# Swap by swap: a minibinder for a restriction enzyme domain

The target is a Bacteroidota protein annotated as "Type I restriction enzyme R protein N-terminal domain-containing protein".

Target sequence: MIPLNLPSFDIKLQGTREHPRIFDILRRRYISLTPEEWVRQSFIHYLIHHLGYPSTLLANEISLKVGQKTLRADSVLFNQSLQPRMIIEYKAPTIEITQKVFDQISAYNLLLHADYLIVSNGMKHYCCKMDYIGKKYLFLDHIPRYEEL

Starting minibinder: GFDLSDELSEEDEKVLKEVKKLLKKAGKAFEAGDEKEAMKLLSEAIKYVEKNGKEDNKPFEIVKIRILLFMQAIKNYFKDPTEEDEDDKDKNQ

Computed backbone of the complex, before any changes:
């Protein structure tokens, strides 16, 4: 796998070279390993083990059908009142993260009203905080630790 | 999209406050490992919004979507690890 700009973690791998699988610690099962999935699992381990995010408040791969559209969230952090606090979008390491990606996730967030948005391709990690009063989002200079939320 | 902060009446805020209470109780049930109680409370929250919210009101639509999102997260958390997930088939790209 491509080395990421994240610490190394003991991530469980399985399967064959042609059908590799990776353990998802939130869904508690092996799933197909892709470059994007490598980023997701590495980032989730980073949030939990380095940044103190409670694993019980994180969820991977949520999908809802709203009318004809399917609303997907790659990862969600919930607060103690079970409202979405943070939404996370992942890209494969070779995919450039542009303002267009943030415009898309922020439009999507109009339905969820989360306070933080993260986009990561495993090489660069961007976080913004929503300012609903000012109707804008503000980029942070780091991914916050859980106690900073 | 709709901004929740500027369009709420006092009646709407009262409804949303009651929903928040139900969500907090559902969260405690989830933390205690009680999937059945958590799902029951979330279903009650949806019914409360539908009974007391106005039709086609954006804040109540957002709240219902948030509740459905959390119900999906609870199902994913308690899902039997040996069960085949159709979402895994969609990600084999």
């Amino acid at each position: 796998m491509i080395p990421l700009n994240l610490p190394s973690f003991d991530i469980k791998l399985q399967g064959t070279r042609e059908h590799p699988r990776i353990f998802d610690i939130l869904r508690r099962r092996y799933i197909s390993l892709t470059p994007e999935e490598w980023v997701r699992q590495s980032f989730i381990h980073y949030l939990i083990h380095h940044l103190g995010y409670p694993s019980t408040l994180l969820a991977n791969e949520i999908s809802l059908k709203v009318g004809q559209k399917t609303l997907r969230a790659d990862s969600v952090l919930f607060n103690q009142s079970l409202q979405p606090r943070m939404i996370i979008e992942y890209k494969a390491p070779t995919i450039e993260i542009t303002q267009k990606v943030f415009d898309q996730i922020s439009a999507y967030n109009l339905l969820l009203h989360a306070d933080y948005l993260i986009v990561s391709n495993g090489m660069k990690h961007y976080c913004c905080k929503m300012d609903y009063i000012g109707k804008k989002y503000l980029f942070l200079d780091h991914i916050p630790r859980y106690e900073e939320l | 999209g709709f901004d929740l902060s500027d369009e709420l009446s006092e009646e709407d805020e009262k409804v949303l406050k009651e929903v928040k209470k139900l969500l907090k109780k559902a969260g405690k049930a989830f933390e205690a490992g009680d999937e059945k109680e958590a799902m029951k409370l979330l279903s009650e929250a949806i019914k409360y919004v539908e009974k007391n919210g106005k039709e086609d009101n954006k804040p109540f639509e957002i709240v219902k979507i948030r509740i459905l999102l959390f119900m999906q997260a609870i199902k994913n958390y308690f899902k039997d690890p040996t069960e085949e997930d159709e979402d895994d088939k969609d990600k084999n790209q």

Every structure and binding outcome here is a computed prediction, untested by experiment.

## 1. Is L23F/R66E predicted to disrupt association with the target?

Yes, modelled association worsens. The swaps enlarge a hydrophobic side chain in the binder's first helix and reverse a charge in its third. Neither design docks convincingly, so contacts cannot explain the decline. The starting design remains our reference, the best so far.

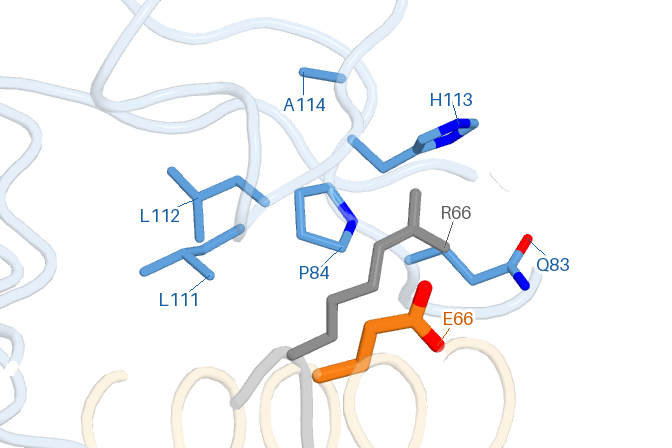
R66E near target Q83, P84, L112 and H113, with the old side chain gray, the new one orange and target residues blue. The close-ups each come from a single predicted structure, whose polar contacts are dashed; the text counts only contacts that most of the models share.

## 2. If the reference acquires F78Y, which way does predicted binding move?

Probably nowhere. This candidate adds a hydroxyl to an aromatic ring in the third helix, but the binder's placement is as uncertain as before. The reference stands.

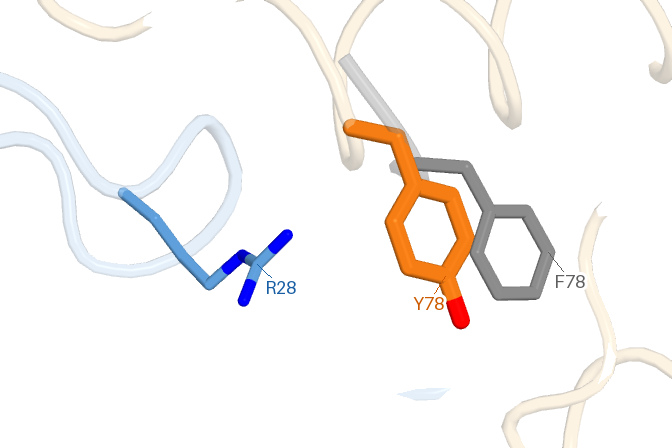
F78Y with target R28.

## 3. Would F30Y hurt the binder's modelled grip?

No, it would improve it. The binder now finds a credible position, where the first helix's new tyrosine hydrogen-bonds to the backbone of target T56. Phenylalanine lacks the hydroxyl for that bond, which may be what anchors the complex. F30Y joins the reference.

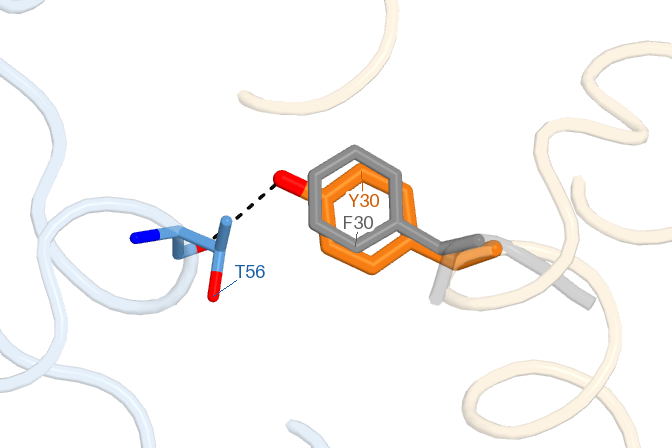
F30Y with target T56.

## 4. Is N76D expected to disrupt association?

No, predicted association becomes much stronger. In the third helix, asparagine only grazes target N60, E61 and I62, and aspartate just as lightly brushes target R29, E61 and S63.

The larger changes lie elsewhere as the binder repositions. Its Y30 settles against target T56 and L82, and its A73 against target I62, while its D85 loses a salt bridge to target R29. The new negative charge may favor this better-packed arrangement, though its own contacts explain little. N76D is carried forward.

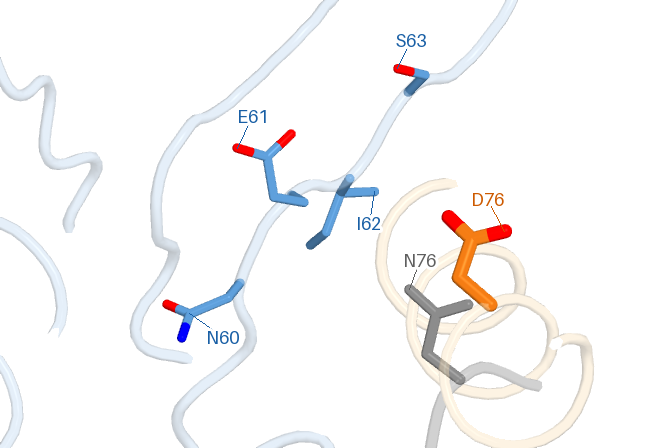
N76D with target N60, E61, I62 and S63.

## 5. With E61V/L68D added, where would computed binding go?

Sharply downward, most likely, and no reliable docking remains. Both swaps are in the third helix, where E61 has no consistent target partner and L68 rests against target L64. Putting a charge at that hydrophobic contact is the likelier culprit, but the pair cannot be separated. Neither is kept.

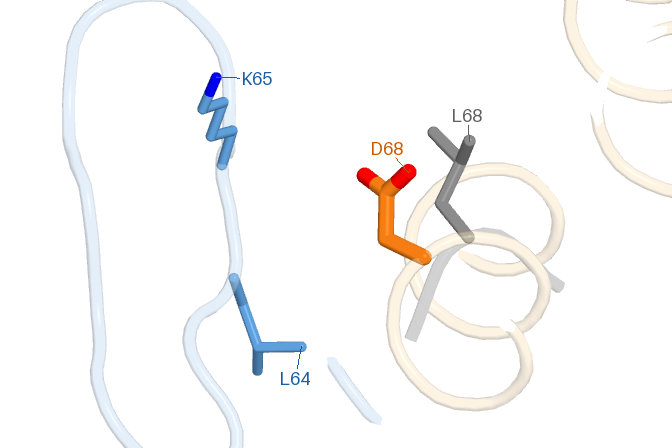
L68D with target L64 and K65.

## 6. Would I62N hurt the predicted grip?

Yes, it would weaken it greatly. The binder's I62, in the third helix, lies against target H113, whereas asparagine only skims target L110 and L111.

The binder moves, gaining a backbone hydrogen bond between its K79 and target R28. However, its Y30 leaves target L82, its L69 leaves target V76, and its R66 loses a hydrogen bond to the target's H113 backbone. A polar amide seems a poor fit for this leucine-rich patch, and isoleucine stays.

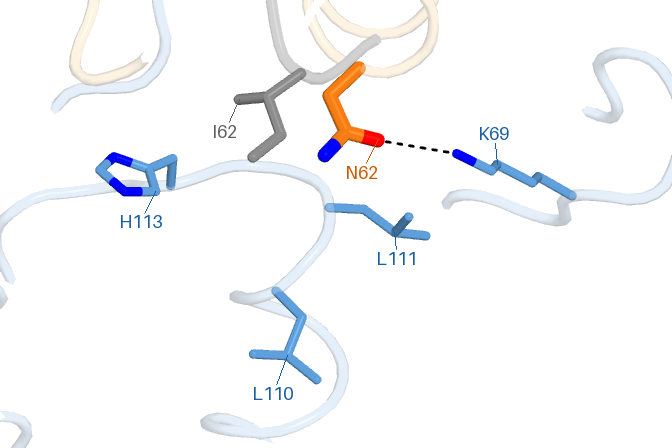
I62N with target L110, L111 and H113.

## 7. Does G27Y disrupt the modelled association?

Yes, severely. Glycine in the first helix makes only glancing contact with target Q80 and L82. Tyrosine presses against both, reaches target L57 and hydrogen-bonds to target T56.

That sounds productive, but the binder is displaced. Despite new contacts elsewhere, its Y30 loses target L82, and its L23 and R66 lose their packing and hydrogen bond, respectively, with target Q83. The added ring probably competes for the surface Y30 already uses. The reference keeps glycine.

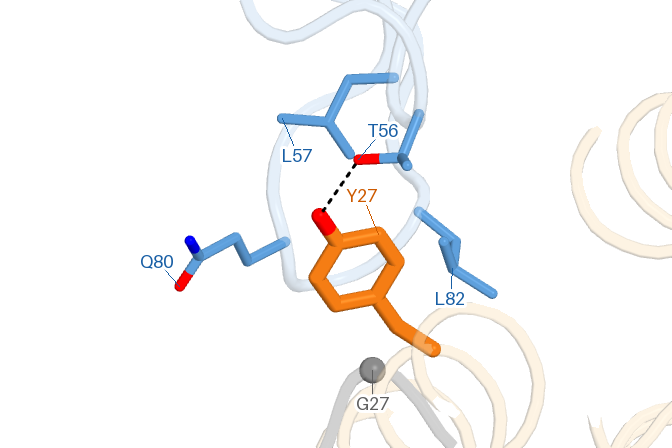
G27Y with target T56, L57, Q80 and L82.

## 8. If the reference takes on L23S, which way does predicted binding move?

Steeply downward. Leucine in the first helix leans on target Q83, while serine scarcely reaches target S81 and L82. The binder resettles with its K24 against target S81, giving up Y30's contact with target L82, R66's hydrogen bond to target Q83 and L69's contact with target P84. Serine may be too small to support this edge of the interface, so leucine remains.

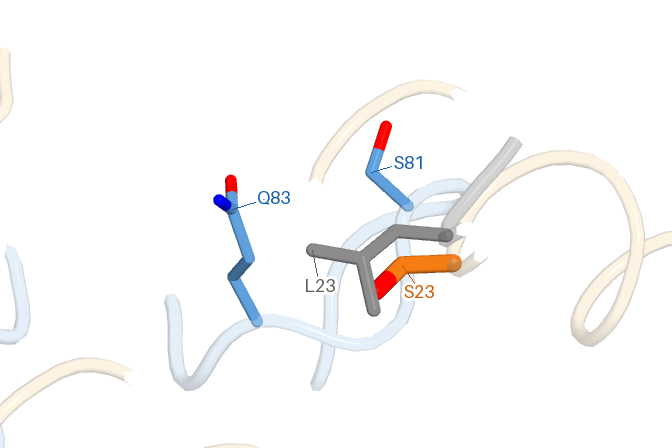
L23S with target S81 and Q83.

## 9. Would R66E alone hurt the modelled grip?

Yes, it would weaken it drastically. From the third helix, arginine lies along target Q83, P84 and L112, hydrogen-bonding to Q83 and to the backbone of target L112 and H113. Glutamate is shorter and cannot donate those bonds, which plausibly explains why the candidate has no dependable placement. Arginine stays.

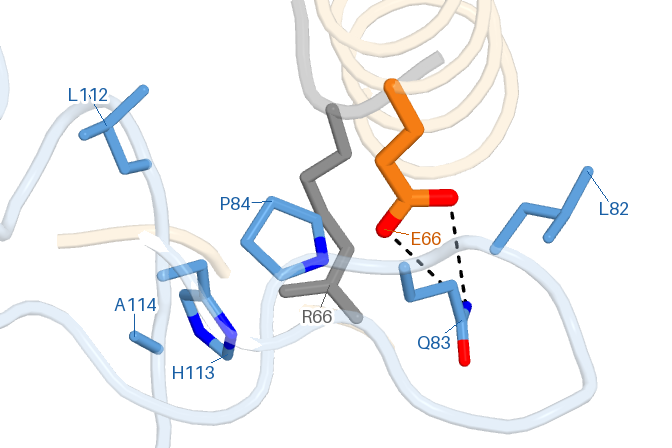
R66E with target Q83, P84, L112 and H113.

## 10. Is I67A/Y77A predicted to disrupt association?

Yes, and by a wide margin, leaving the binder without a convincing position. Both third-helix residues have only faint contacts to lose: I67 with target Q83, and Y77 with the target's L26 to R29 stretch. That hardly accounts for the drop. Trimming them might undermine the binder's own fold, but neither swap can be singled out. Both are dropped.

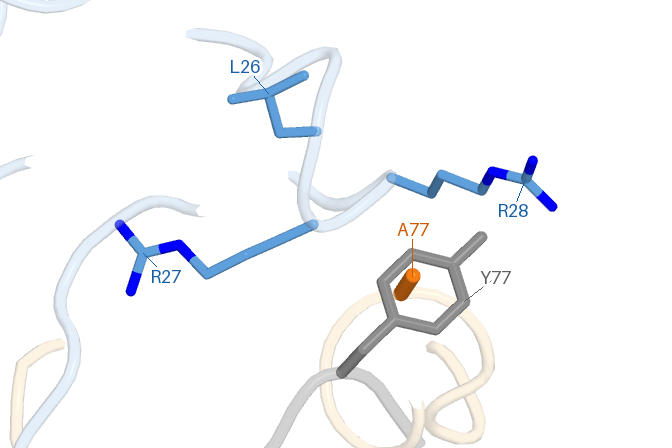
Y77A with target L26, R27 and R28.

## 11. Where would Q72E/Y77K send computed binding?

Upward, most likely. Glutamate at 72 sits against target I62 just as glutamine does. Lysine at 77 trades tyrosine's light contact with target L26 to R29 for a light touch on target L26 and T56.

Between them on the third helix, binder D76 now nestles against target R27 and forms a salt bridge with target R29, although binder R66 loses its hydrogen bond to target Q83. Better pairing with those arginines may explain the gain, but the credit belongs to the two swaps jointly. Both enter the reference.

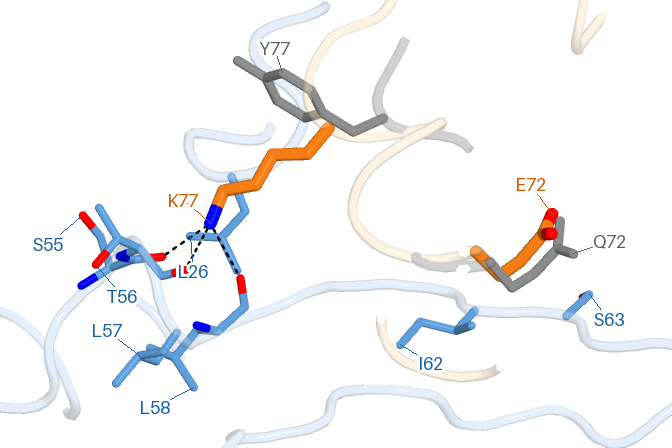
Q72E/Y77K with target L26, T56 and I62.

## 12. Would F70N hurt the expected grip?

Yes, it would weaken it a great deal. The third helix's phenylalanine rests against target F78 and L82, a natural match of aromatic and aliphatic surfaces. With asparagine, the docking becomes unreliable, presumably because a small amide cannot cover that greasy patch. Phenylalanine is retained.

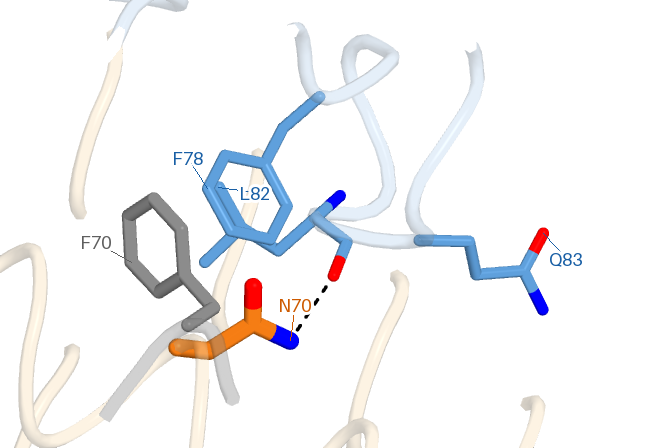
F70N with target F78, L82 and Q83.

## 13. Does A38E disrupt the predicted association?

Yes, heavily, and the binder no longer has a well-defined seat. Alanine in the second helix only just reaches target L82, which binder Y30 and F70 also contact. A longer, charged side chain probably crowds this hydrophobic cluster. The reference keeps alanine.

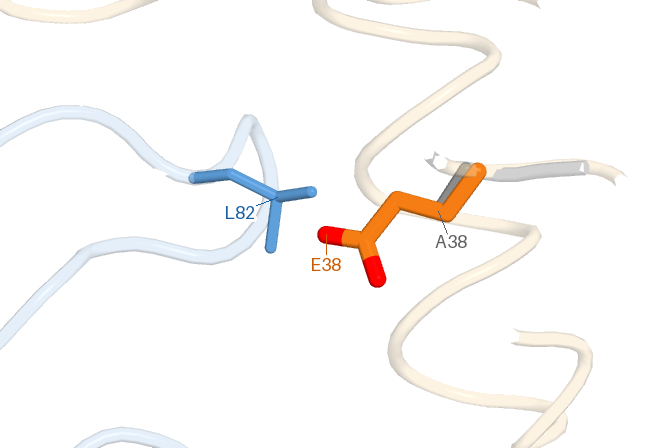
A38E near target L82, with the candidate superimposed on the reference's pose.

## 14. If the reference acquires L23N, where does modelled binding go?

It stays about flat. Leucine's firm contact with target Q83 gives way to asparagine's light contact with target S81 and Q83. So this position need not be hydrophobic. Asparagine is closer to leucine in size than serine is, which may matter, although serine was tried on an earlier reference. With no clear gain, leucine stays.

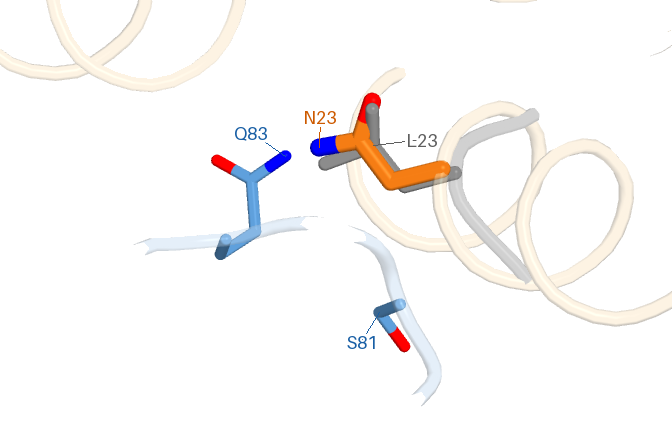
L23N with target S81 and Q83.

## 15. Would K77M hurt the predicted grip?

No, it should hold steady. Lysine merely brushes target L26 and T56, while methionine lies against target A59, with a backbone hydrogen bond to target R28. The new contacts bring no clear benefit, and the lysine's charge appears dispensable. The reference is unchanged.

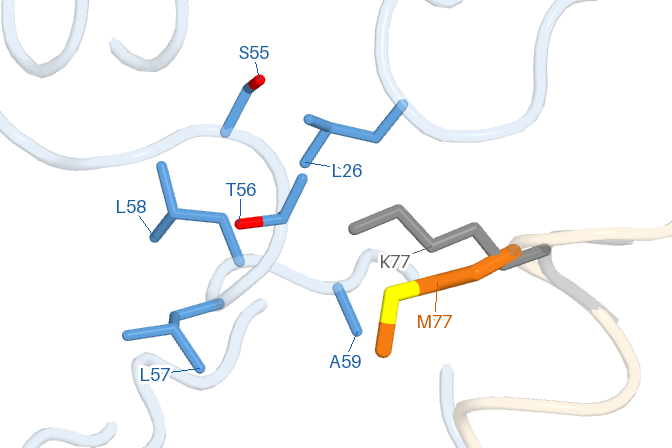
K77M with target L26, T56 and A59.

## What this target wants

The best design is candidate 11, carrying F30Y/Q72E/N76D/Y77K. It has a confidently modelled interface and far better predicted binding than the start.

Final sequence: GFDLSDELSEEDEKVLKEVKKLLKKAGKAYEAGDEKEAMKLLSEAIKYVEKNGKEDNKPFEIVKIRILLFMEAIKDKFKDPTEEDEDDKDKNQ

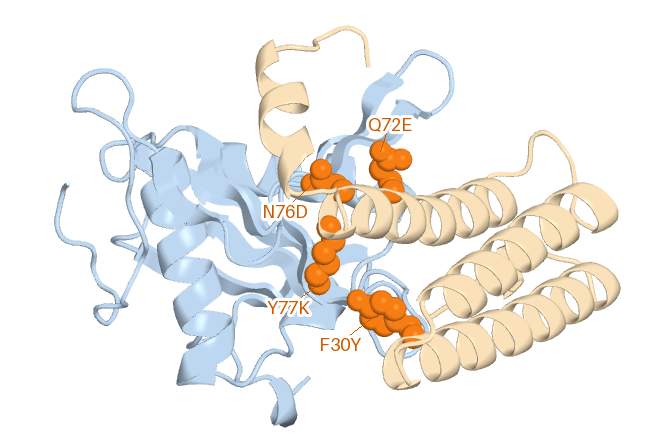
The final complex, with the target pale blue, the binder pale orange and side chains that differ from the start as orange spheres.

The predictions favor a hydrophobic face on the binder's third helix. Its I62 meets target L111, its L68 meets target L64, and its F70 covers target F78 and L82. Binder I65, L69 and A73 complete that face, with L69 touching target I62, L64, V76, F78, P84 and L112, though these three positions are never varied.

Around this core, the models prefer specific polar partners: tyrosine at binder position 30 for the target's T56 backbone, arginine at 66 for its L112 and H113 backbone, and aspartate at 76 beside its R27 and R29. Binder D88 adds a salt bridge to target R21, and E72 and K77 help as a pair. There is some latitude at binder position 23 (leucine or asparagine) and 77 (lysine or methionine).

The predictions argue against polar swaps in the hydrophobic face, glutamate at 66, serine at 23 and trimming 67 and 77 to alanine together. They also favor keeping binder positions 27 and 38 small, since the larger side chains tried there, both next to target L82, sharply reduce modelled binding.